# Mutating an antibody against an RlpA family protein

The target is a septal ring lytic transglycosylase of the RlpA family, from Acetobacteraceae.

Target sequence: MPEADARSASSEAMREAGPSQVGVASYYARHFNGRRMANGRPFDPASDTVAHRTLPFGTVVRVTNLSNGISVVGRVQDRGPWTRGRILDVSPRIARDLDMMRSGLARVEVVPVVEVAEARD

The binder is an antibody Fv.

Starting sequences: VH: QVQLVQSGAEVKKPGSSVKVSCKASGDSFGNHEISWVRQAPGQGLEWMGGIIPLLDDTNYAPKFQDTVTITADKSTNTVYMEMRSLRSEDTAVYYCASAPVGRGASNGLDPWGQGTLVTVSS VL: QSALTQPASVSGSPGQSITISCTGTSSDFGGLYFVSWYQQHPGKAPKLMIFDFSKRASGVSNRFSGSKSGNTASLTISGLQVEDEADYYCSSLNYITDTEVFGGGTKLTVL

Backbone model:
Amino acid sequence: MPEADARSASSEAMREAGPSQVGVASYYARHFNGRRMANGRPFDPASDTVAHRTLPFGTVVRVTNLSNGISVVGRVQDRGPWTRGRILDVSPRIARDLDMMRSGLARVEVVPVVEVAEARD
Amino acid sequence: QVQLVQSGAEVKKPGSSVKVSCKASGDSFGNHEISWVRQAPGQGLEWMGGIIPLLDDTNYAPKFQDTVTITADKSTNTVYMEMRSLRSEDTAVYYCASAPVGRGASNGLDPWGQGTLVTVSS
Amino acid sequence: QSALTQPASVSGSPGQSITISCTGTSSDFGGLYFVSWYQQHPGKAPKLMIFDFSKRASGVSNRFSGSKSGNTASLTISGLQVEDEADYYCSSLNYITDTEVFGGGTKLTVL
């Protein structure tokens, strides 16, 4: 079964679909597991979920950890963070894939992306 | 509990610079942001800027962006605020204060340092 | 000057309740983000009382409560005591600049 959409921008044809943002990301604590997100669905820590202040729910974003250059694709399904200095919260799965679990925070670039139809190779 | 301990009072001449320190006692800053807030005599609180020491990530109020530099030394658990080109109106008590940075974290500043009086006079 | 407007002073007698308001003043600050309230006695650092509109900080008496209605946050102090006499500040996030702003402060006098 293919691991769609949530894992790596480098393994799929994606193009940038809006301006990038740079700022600090953190990840969801364990007590959020199963709690209702702003889109009405329960939070799954193994999902590709990110929280963002303004991007429409369902928006796919490429998140790049600027300290190590690792990129991971996420999907906006929640709102926030509403604290100073932070622009994004990511699921623990995304945090692990970005190699940010030890610190709990990362300076990231966030850019909306869309899948490009596989019309060419 | 983390306590924030600031450097002592300073008397400065106009045009000079000051560098105030804020040291975490008992524990590291962790995933906290350290903010600087000043209060001129008889006046209200004014947020100047902050730093997340773990990431060396700074943010400034527009009024202070050209004259204030906030830095951190993680090896000593100390944050510094340097203000350049001092004027008499910069006479104030300068506080550092902490807030956690994480999803679900409290958004209030707690704890606060004891404050550092900086007096700018000729 | 401040994007958050507070009354300059309020007063009450011991045992009474009082409320201090904090109102956003600009469309650029069109909603309040996570208002906090601080108490400051003369010569002392501010003390966090309420965060995230209505949550009490650790060790703060349940006589202190916070609420929000529309573009106004409120701090209510019930059962006023002489030691409640202090300056009170609200703060919020400016969501455009991602910076913090304080209200101008309210002097509470307990008569």

The site combines a strand and loop around Val24–Ala29, the Trp82–Arg86 loop, nearby Arg53, and a patch around Leu105. Target residues carry no prefix, while H: and L: mark the antibody's heavy and light chains, each numbered sequentially. All complexes here are computer models, and every binding outcome is a prediction drawn from them.

## 1. L:Tyr95Ser

What happens when this CDR-L3 tyrosine shrinks to serine?

L:Tyr95Ser underperforms the starting design in silico. The tyrosine only grazes Arg53, and the serine variant cannot be placed confidently on the target. The ring may support the loop, but so faint a contact does not explain the loss.

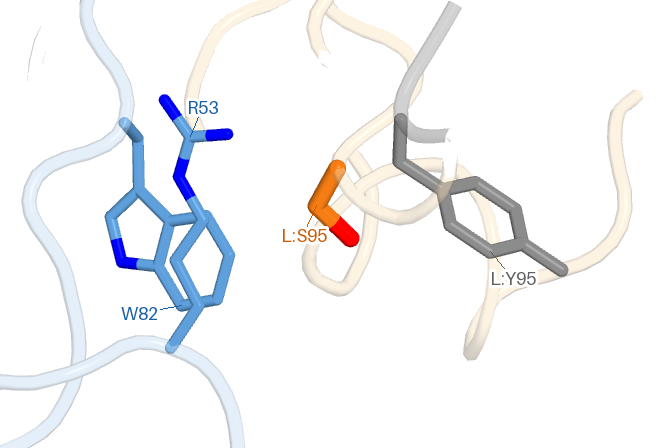
L:Tyr95Ser near Arg53 and Trp82, with the old side chain gray, the new one orange and target residues blue. In every panel, a dashed line is a polar contact in that particular model; a bond that most other predictions lack is treated as absent in the text.

## 2. H:Asn107Asp

How does a negative charge fare at this CDR-H3 position?

H:Asn107Asp underperforms the running best in silico. The asparagine lightly touches Trp82, Thr83 and Arg84, while the mutant has no reliable pose. Aspartate lacks the amide's hydrogen-bond donor, which may matter beside the target's backbone.

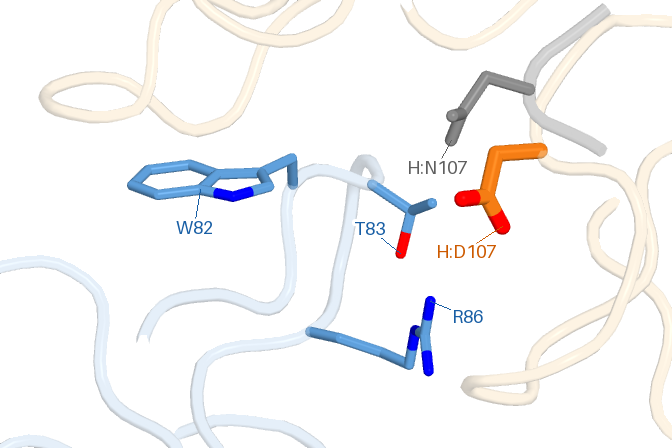
H:Asn107Asp with Trp82, Thr83 and Arg86.

## 3. H:Ser35Lys

What does a lysine do in place of this CDR-H1 serine?

With H:Ser35Lys, the design underperforms in silico. The serine sits at the edge of contact with Arg84, and the mutant's placement is uncertain. A long, positive side chain could both crowd and repel that arginine.

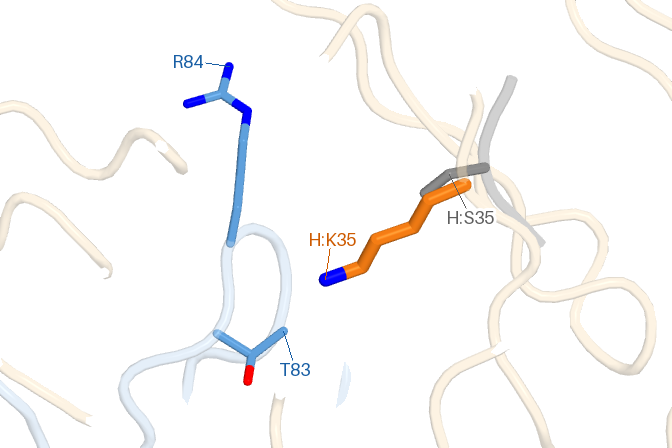
H:Ser35Lys beside Thr83 and Arg84.

## 4. L:Leu93Ile

Does the position of the branch matter in this CDR-L3 side chain?

L:Leu93Ile performs about level with the running best in silico and is not kept. Leucine rests against Thr83 and Arg84. Isoleucine preserves its size and hydrophobicity, but without a dependable pose it is unclear whether those contacts survive.

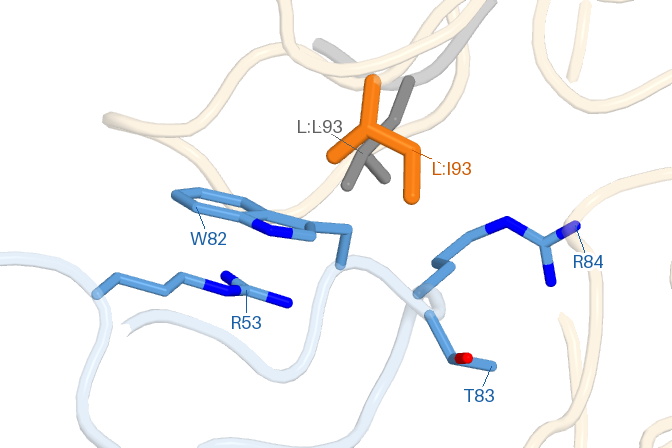
L:Leu93Ile among Arg53, Trp82, Thr83 and Arg84.

## 5. L:Leu93Lys

What about a positive charge at the same position?

L:Leu93Lys underperforms in silico. Leucine's packing against Thr83 and Arg84 gives way to a poorly defined complex. Unlike isoleucine, lysine would bring a like charge close to Arg84, a plausible cost.

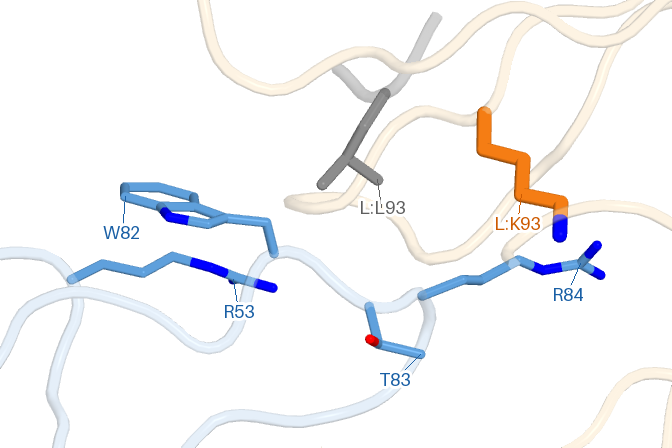
L:Leu93Lys with Arg53, Trp82, Thr83 and Arg84.

## 6. L:Leu93Phe

And how does an aromatic ring compare there?

In silico, L:Leu93Phe underperforms the running best. No trustworthy pose shows whether the ring takes over leucine's contacts with Thr83 and Arg84. Together, the substitutions suggest a space suited to a medium-sized aliphatic side chain.

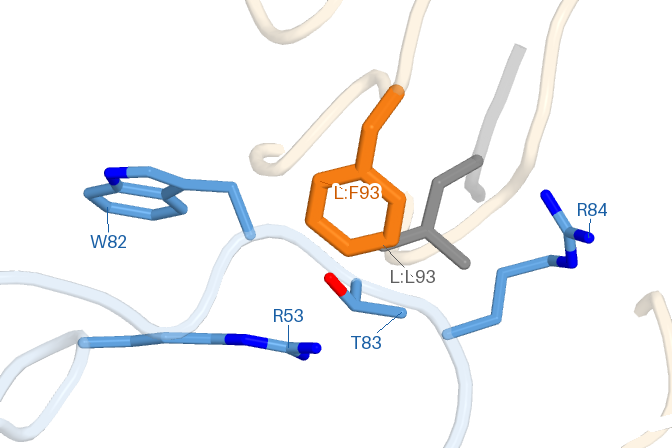
L:Leu93Phe near Arg53, Trp82, Thr83 and Arg84.

## 7. H:Ala99Glu

What follows from placing glutamate at the base of CDR-H3?

The H:Ala99Glu candidate underperforms in silico. Alanine has no consistent target contact, and the mutant's binding mode is unresolved, so contacts offer no explanation. A larger, charged residue might disturb the loop's own packing.

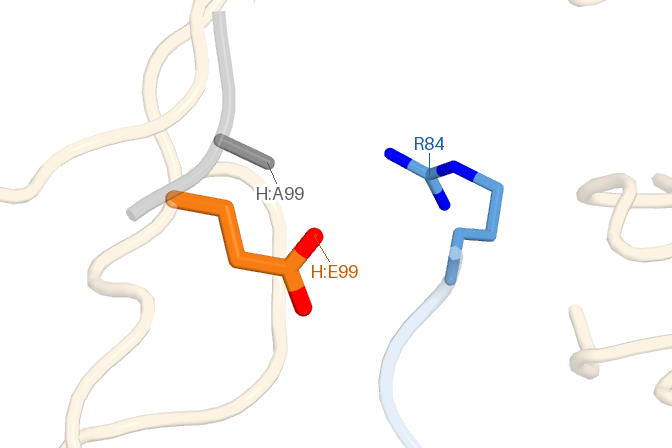
H:Ala99Glu and the target's Arg84.

## 8. H:Arg103Val

What is the effect of valine in place of this CDR-H3 arginine?

H:Arg103Val underperforms in silico. The arginine lies against Tyr28, Phe32 and Asp89, forms salt bridges with Asp78 and Asp89, and hydrogen-bonds to the Arg79 backbone. Its own backbone bonds to Ser26. The valine variant finds no convincing pose, perhaps because its side chain is too short to occupy this space.

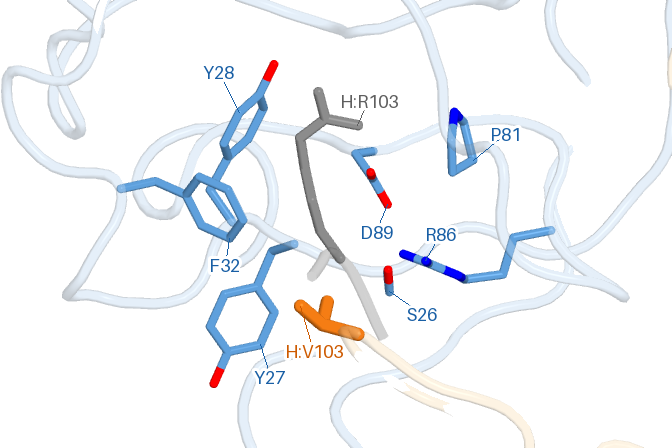
H:Arg103Val with Ser26, Tyr28, Phe32 and Asp89.

## 9. H:Leu54Tyr

How does tyrosine compare with leucine in CDR-H2?

Against the running best, H:Leu54Tyr underperforms in silico. Leucine nestles against Ser103 and Leu105, whereas the mutant cannot be positioned with confidence. A rigid ring with a polar tip may fit this patch less well.

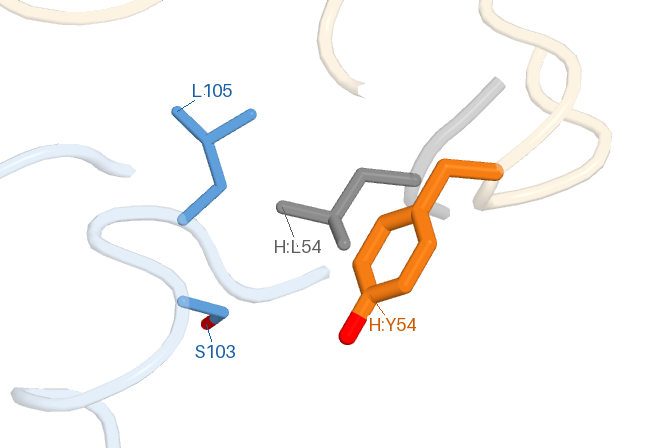
H:Leu54Tyr beside Ser103 and Leu105.

## 10. H:Arg103Tyr

What happens when the CDR-H3 arginine becomes tyrosine?

H:Arg103Tyr outperforms the starting design by a wide margin in silico and becomes the running best. The arginine's salt bridges, hydrogen bonds and Phe32 contact disappear, and the tyrosine packs against Tyr27, Tyr28, Ala29 and Asp89. Elsewhere, H:Asn107 gains a hydrogen bond to the Trp82 backbone, while H:Val101 stops packing against Arg86 and L:Asp98 against Arg84. Given the valine result, the gain probably comes from a broad ring filling the space, since removing the charge alone does not help.

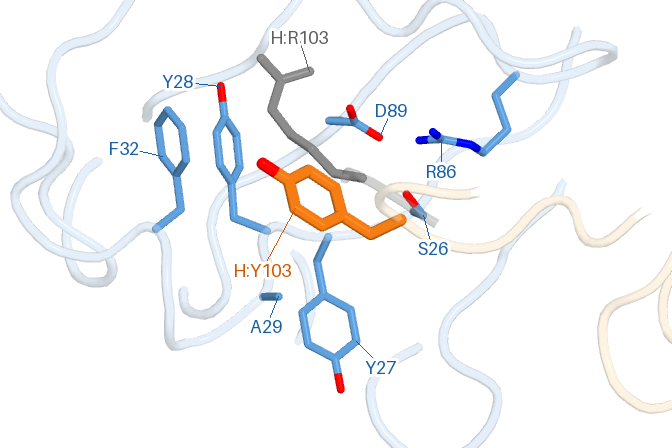
H:Arg103Tyr with Tyr27, Tyr28, Ala29 and Asp89.

## 11. H:Leu109Phe

With H:Tyr103 in place, how does phenylalanine fare further along CDR-H3?

H:Leu109Phe outperforms the running best in silico and is carried forward. Both leucine and phenylalanine contact Arg84, but now the framework residue H:Trp47 does too, and H:Asn107 settles against Thr83 and Arg84. The ring may enclose the arginine more snugly, possibly with a cation–π attraction.

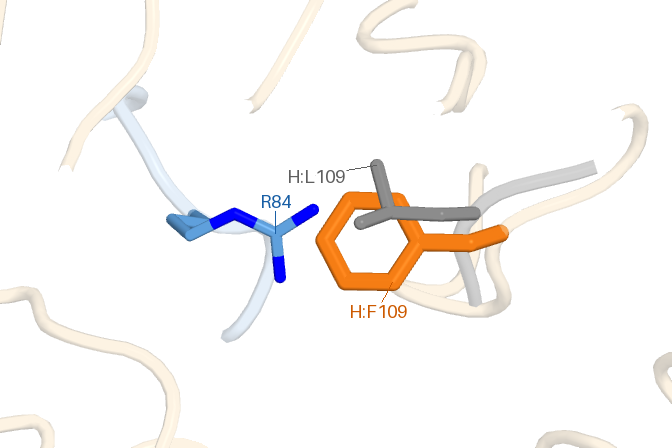
H:Leu109Phe next to Arg84.

## 12. L:Asp98Leu

What does swapping this CDR-L3 acid for a hydrophobic residue do?

L:Asp98Leu underperforms heavily in silico. Aspartate makes a salt bridge with Arg53 and a hydrogen bond to the Gly85 backbone, and leucine replaces these with packing against Ile87. H:Asn107 also loses its packing against Thr83 and Arg84, as does L:Phe34 against Thr83. The polar bonds appear to anchor the antibody along this loop in a way leucine cannot.

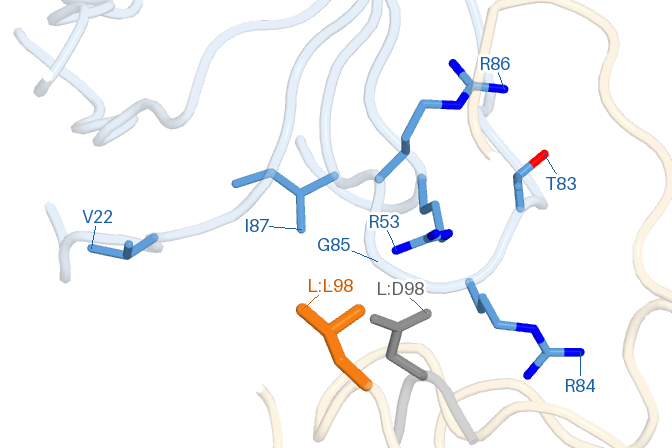
L:Asp98Leu with Arg53, Gly85 and Ile87.

## 13. H:Gly102Ile

What comes of giving this CDR-H3 glycine a side chain?

H:Gly102Ile underperforms the running best in silico. Glycine only skims Ser26, Thr83, Arg86 and Leu105, whereas isoleucine contacts Gly104 and hydrogen-bonds through its backbone to Arg86. The H:Tyr103 backbone also gains a bond to Ser26, though H:Asn107 stops packing against Thr83. These mostly added contacts do not explain the decline; the branched side chain may strain the loop.

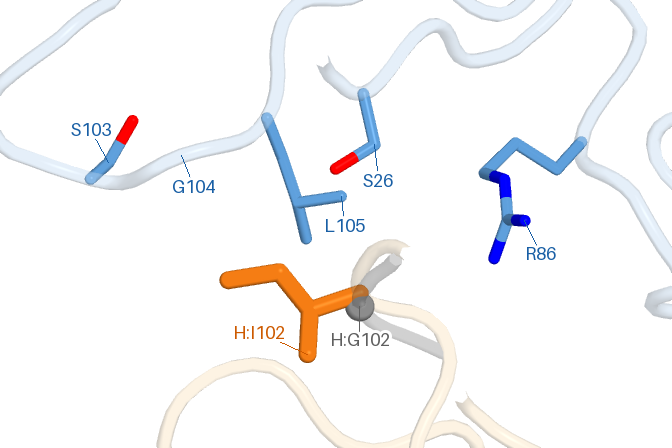
H:Gly102Ile near Ser26, Arg86, Gly104 and Leu105.

## 14. H:Tyr103Leu

How does leucine compare with the tyrosine now in CDR-H3?

In silico, H:Tyr103Leu underperforms by a large margin. Leucine keeps the contact with Ala29 but loses Tyr27, Tyr28 and Asp89, and H:Val101's renewed packing against Arg86 does not compensate. As with valine, a smaller aliphatic side chain seems unable to cover this surface.

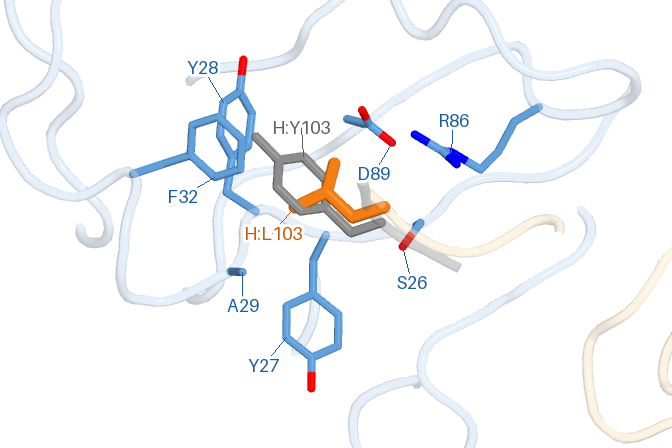
H:Tyr103Leu with Tyr27, Tyr28, Ala29 and Asp89.

## 15. L:Phe34Arg

What happens when this CDR-L1 phenylalanine becomes arginine?

L:Phe34Arg outperforms the running best in silico and is kept. Phenylalanine contacts Trp82 and Thr83, while arginine retains only Trp82, whose ring could favor a neighboring positive charge. Meanwhile H:Ile52 comes to rest against Gly85, and backbone hydrogen bonds link H:Gly102 to Arg86 and H:Asn107 to Arg84. Some of the benefit may therefore come from better seating of the heavy chain.

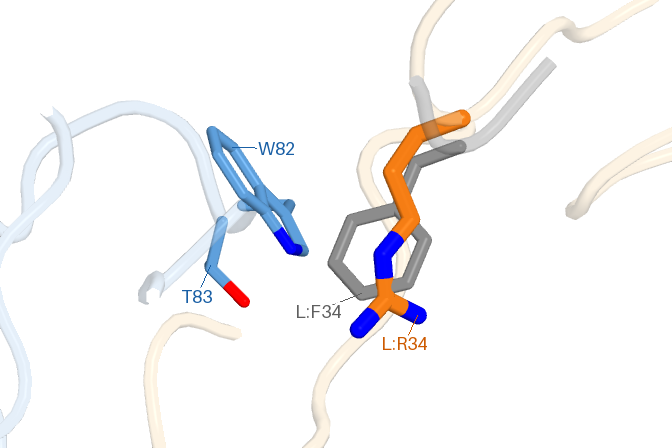
L:Phe34Arg beside Trp82 and Thr83.

## The resulting design

The best design overall is H:Arg103Tyr/H:Leu109Phe/L:Phe34Arg. It far outperforms the starting design in silico, and its interface is modeled with confidence.

Final sequences: VH: QVQLVQSGAEVKKPGSSVKVSCKASGDSFGNHEISWVRQAPGQGLEWMGGIIPLLDDTNYAPKFQDTVTITADKSTNTVYMEMRSLRSEDTAVYYCASAPVGYGASNGFDPWGQGTLVTVSS VL: QSALTQPASVSGSPGQSITISCTGTSSDFGGLYRVSWYQQHPGKAPKLMIFDFSKRASGVSNRFSGSKSGNTASLTISGLQVEDEADYYCSSLNYITDTEVFGGGTKLTVL

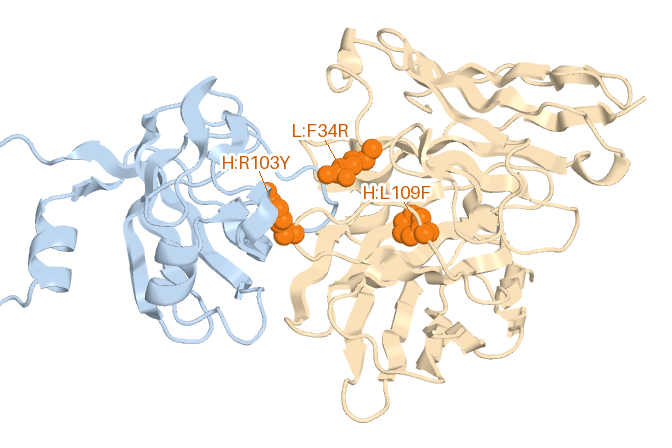
The whole final complex, with the target pale blue, the binder pale orange and the mutated side chains as orange spheres.

## What this target wants

The predictions favor a broad aromatic side chain at H:103, with tyrosine covering Tyr27–Ala29 and Asp89. Around Arg84 they favor H:Phe109, alongside H:Trp47, H:Asn107, an aliphatic residue at L:93, and salt bridges from H:Glu33 and L:Glu100. L:Asp98 supplies the polar anchor at Arg53 and Gly85, while L:Tyr33, L:Arg34 and L:Tyr95 meet Trp82. H:Ile52 and H:Leu55 cover the Val24 and Leu105 patch, and H:Asp57 pairs with Arg107, though these positions are untested.

The predictions disfavor lysine near Arg84, smaller aliphatic residues at H:103, and leucine in place of the L:98 acid. They also argue against the added bulk tried at H:54, H:102 and L:93, acids at H:99 and H:107, and serine at L:95.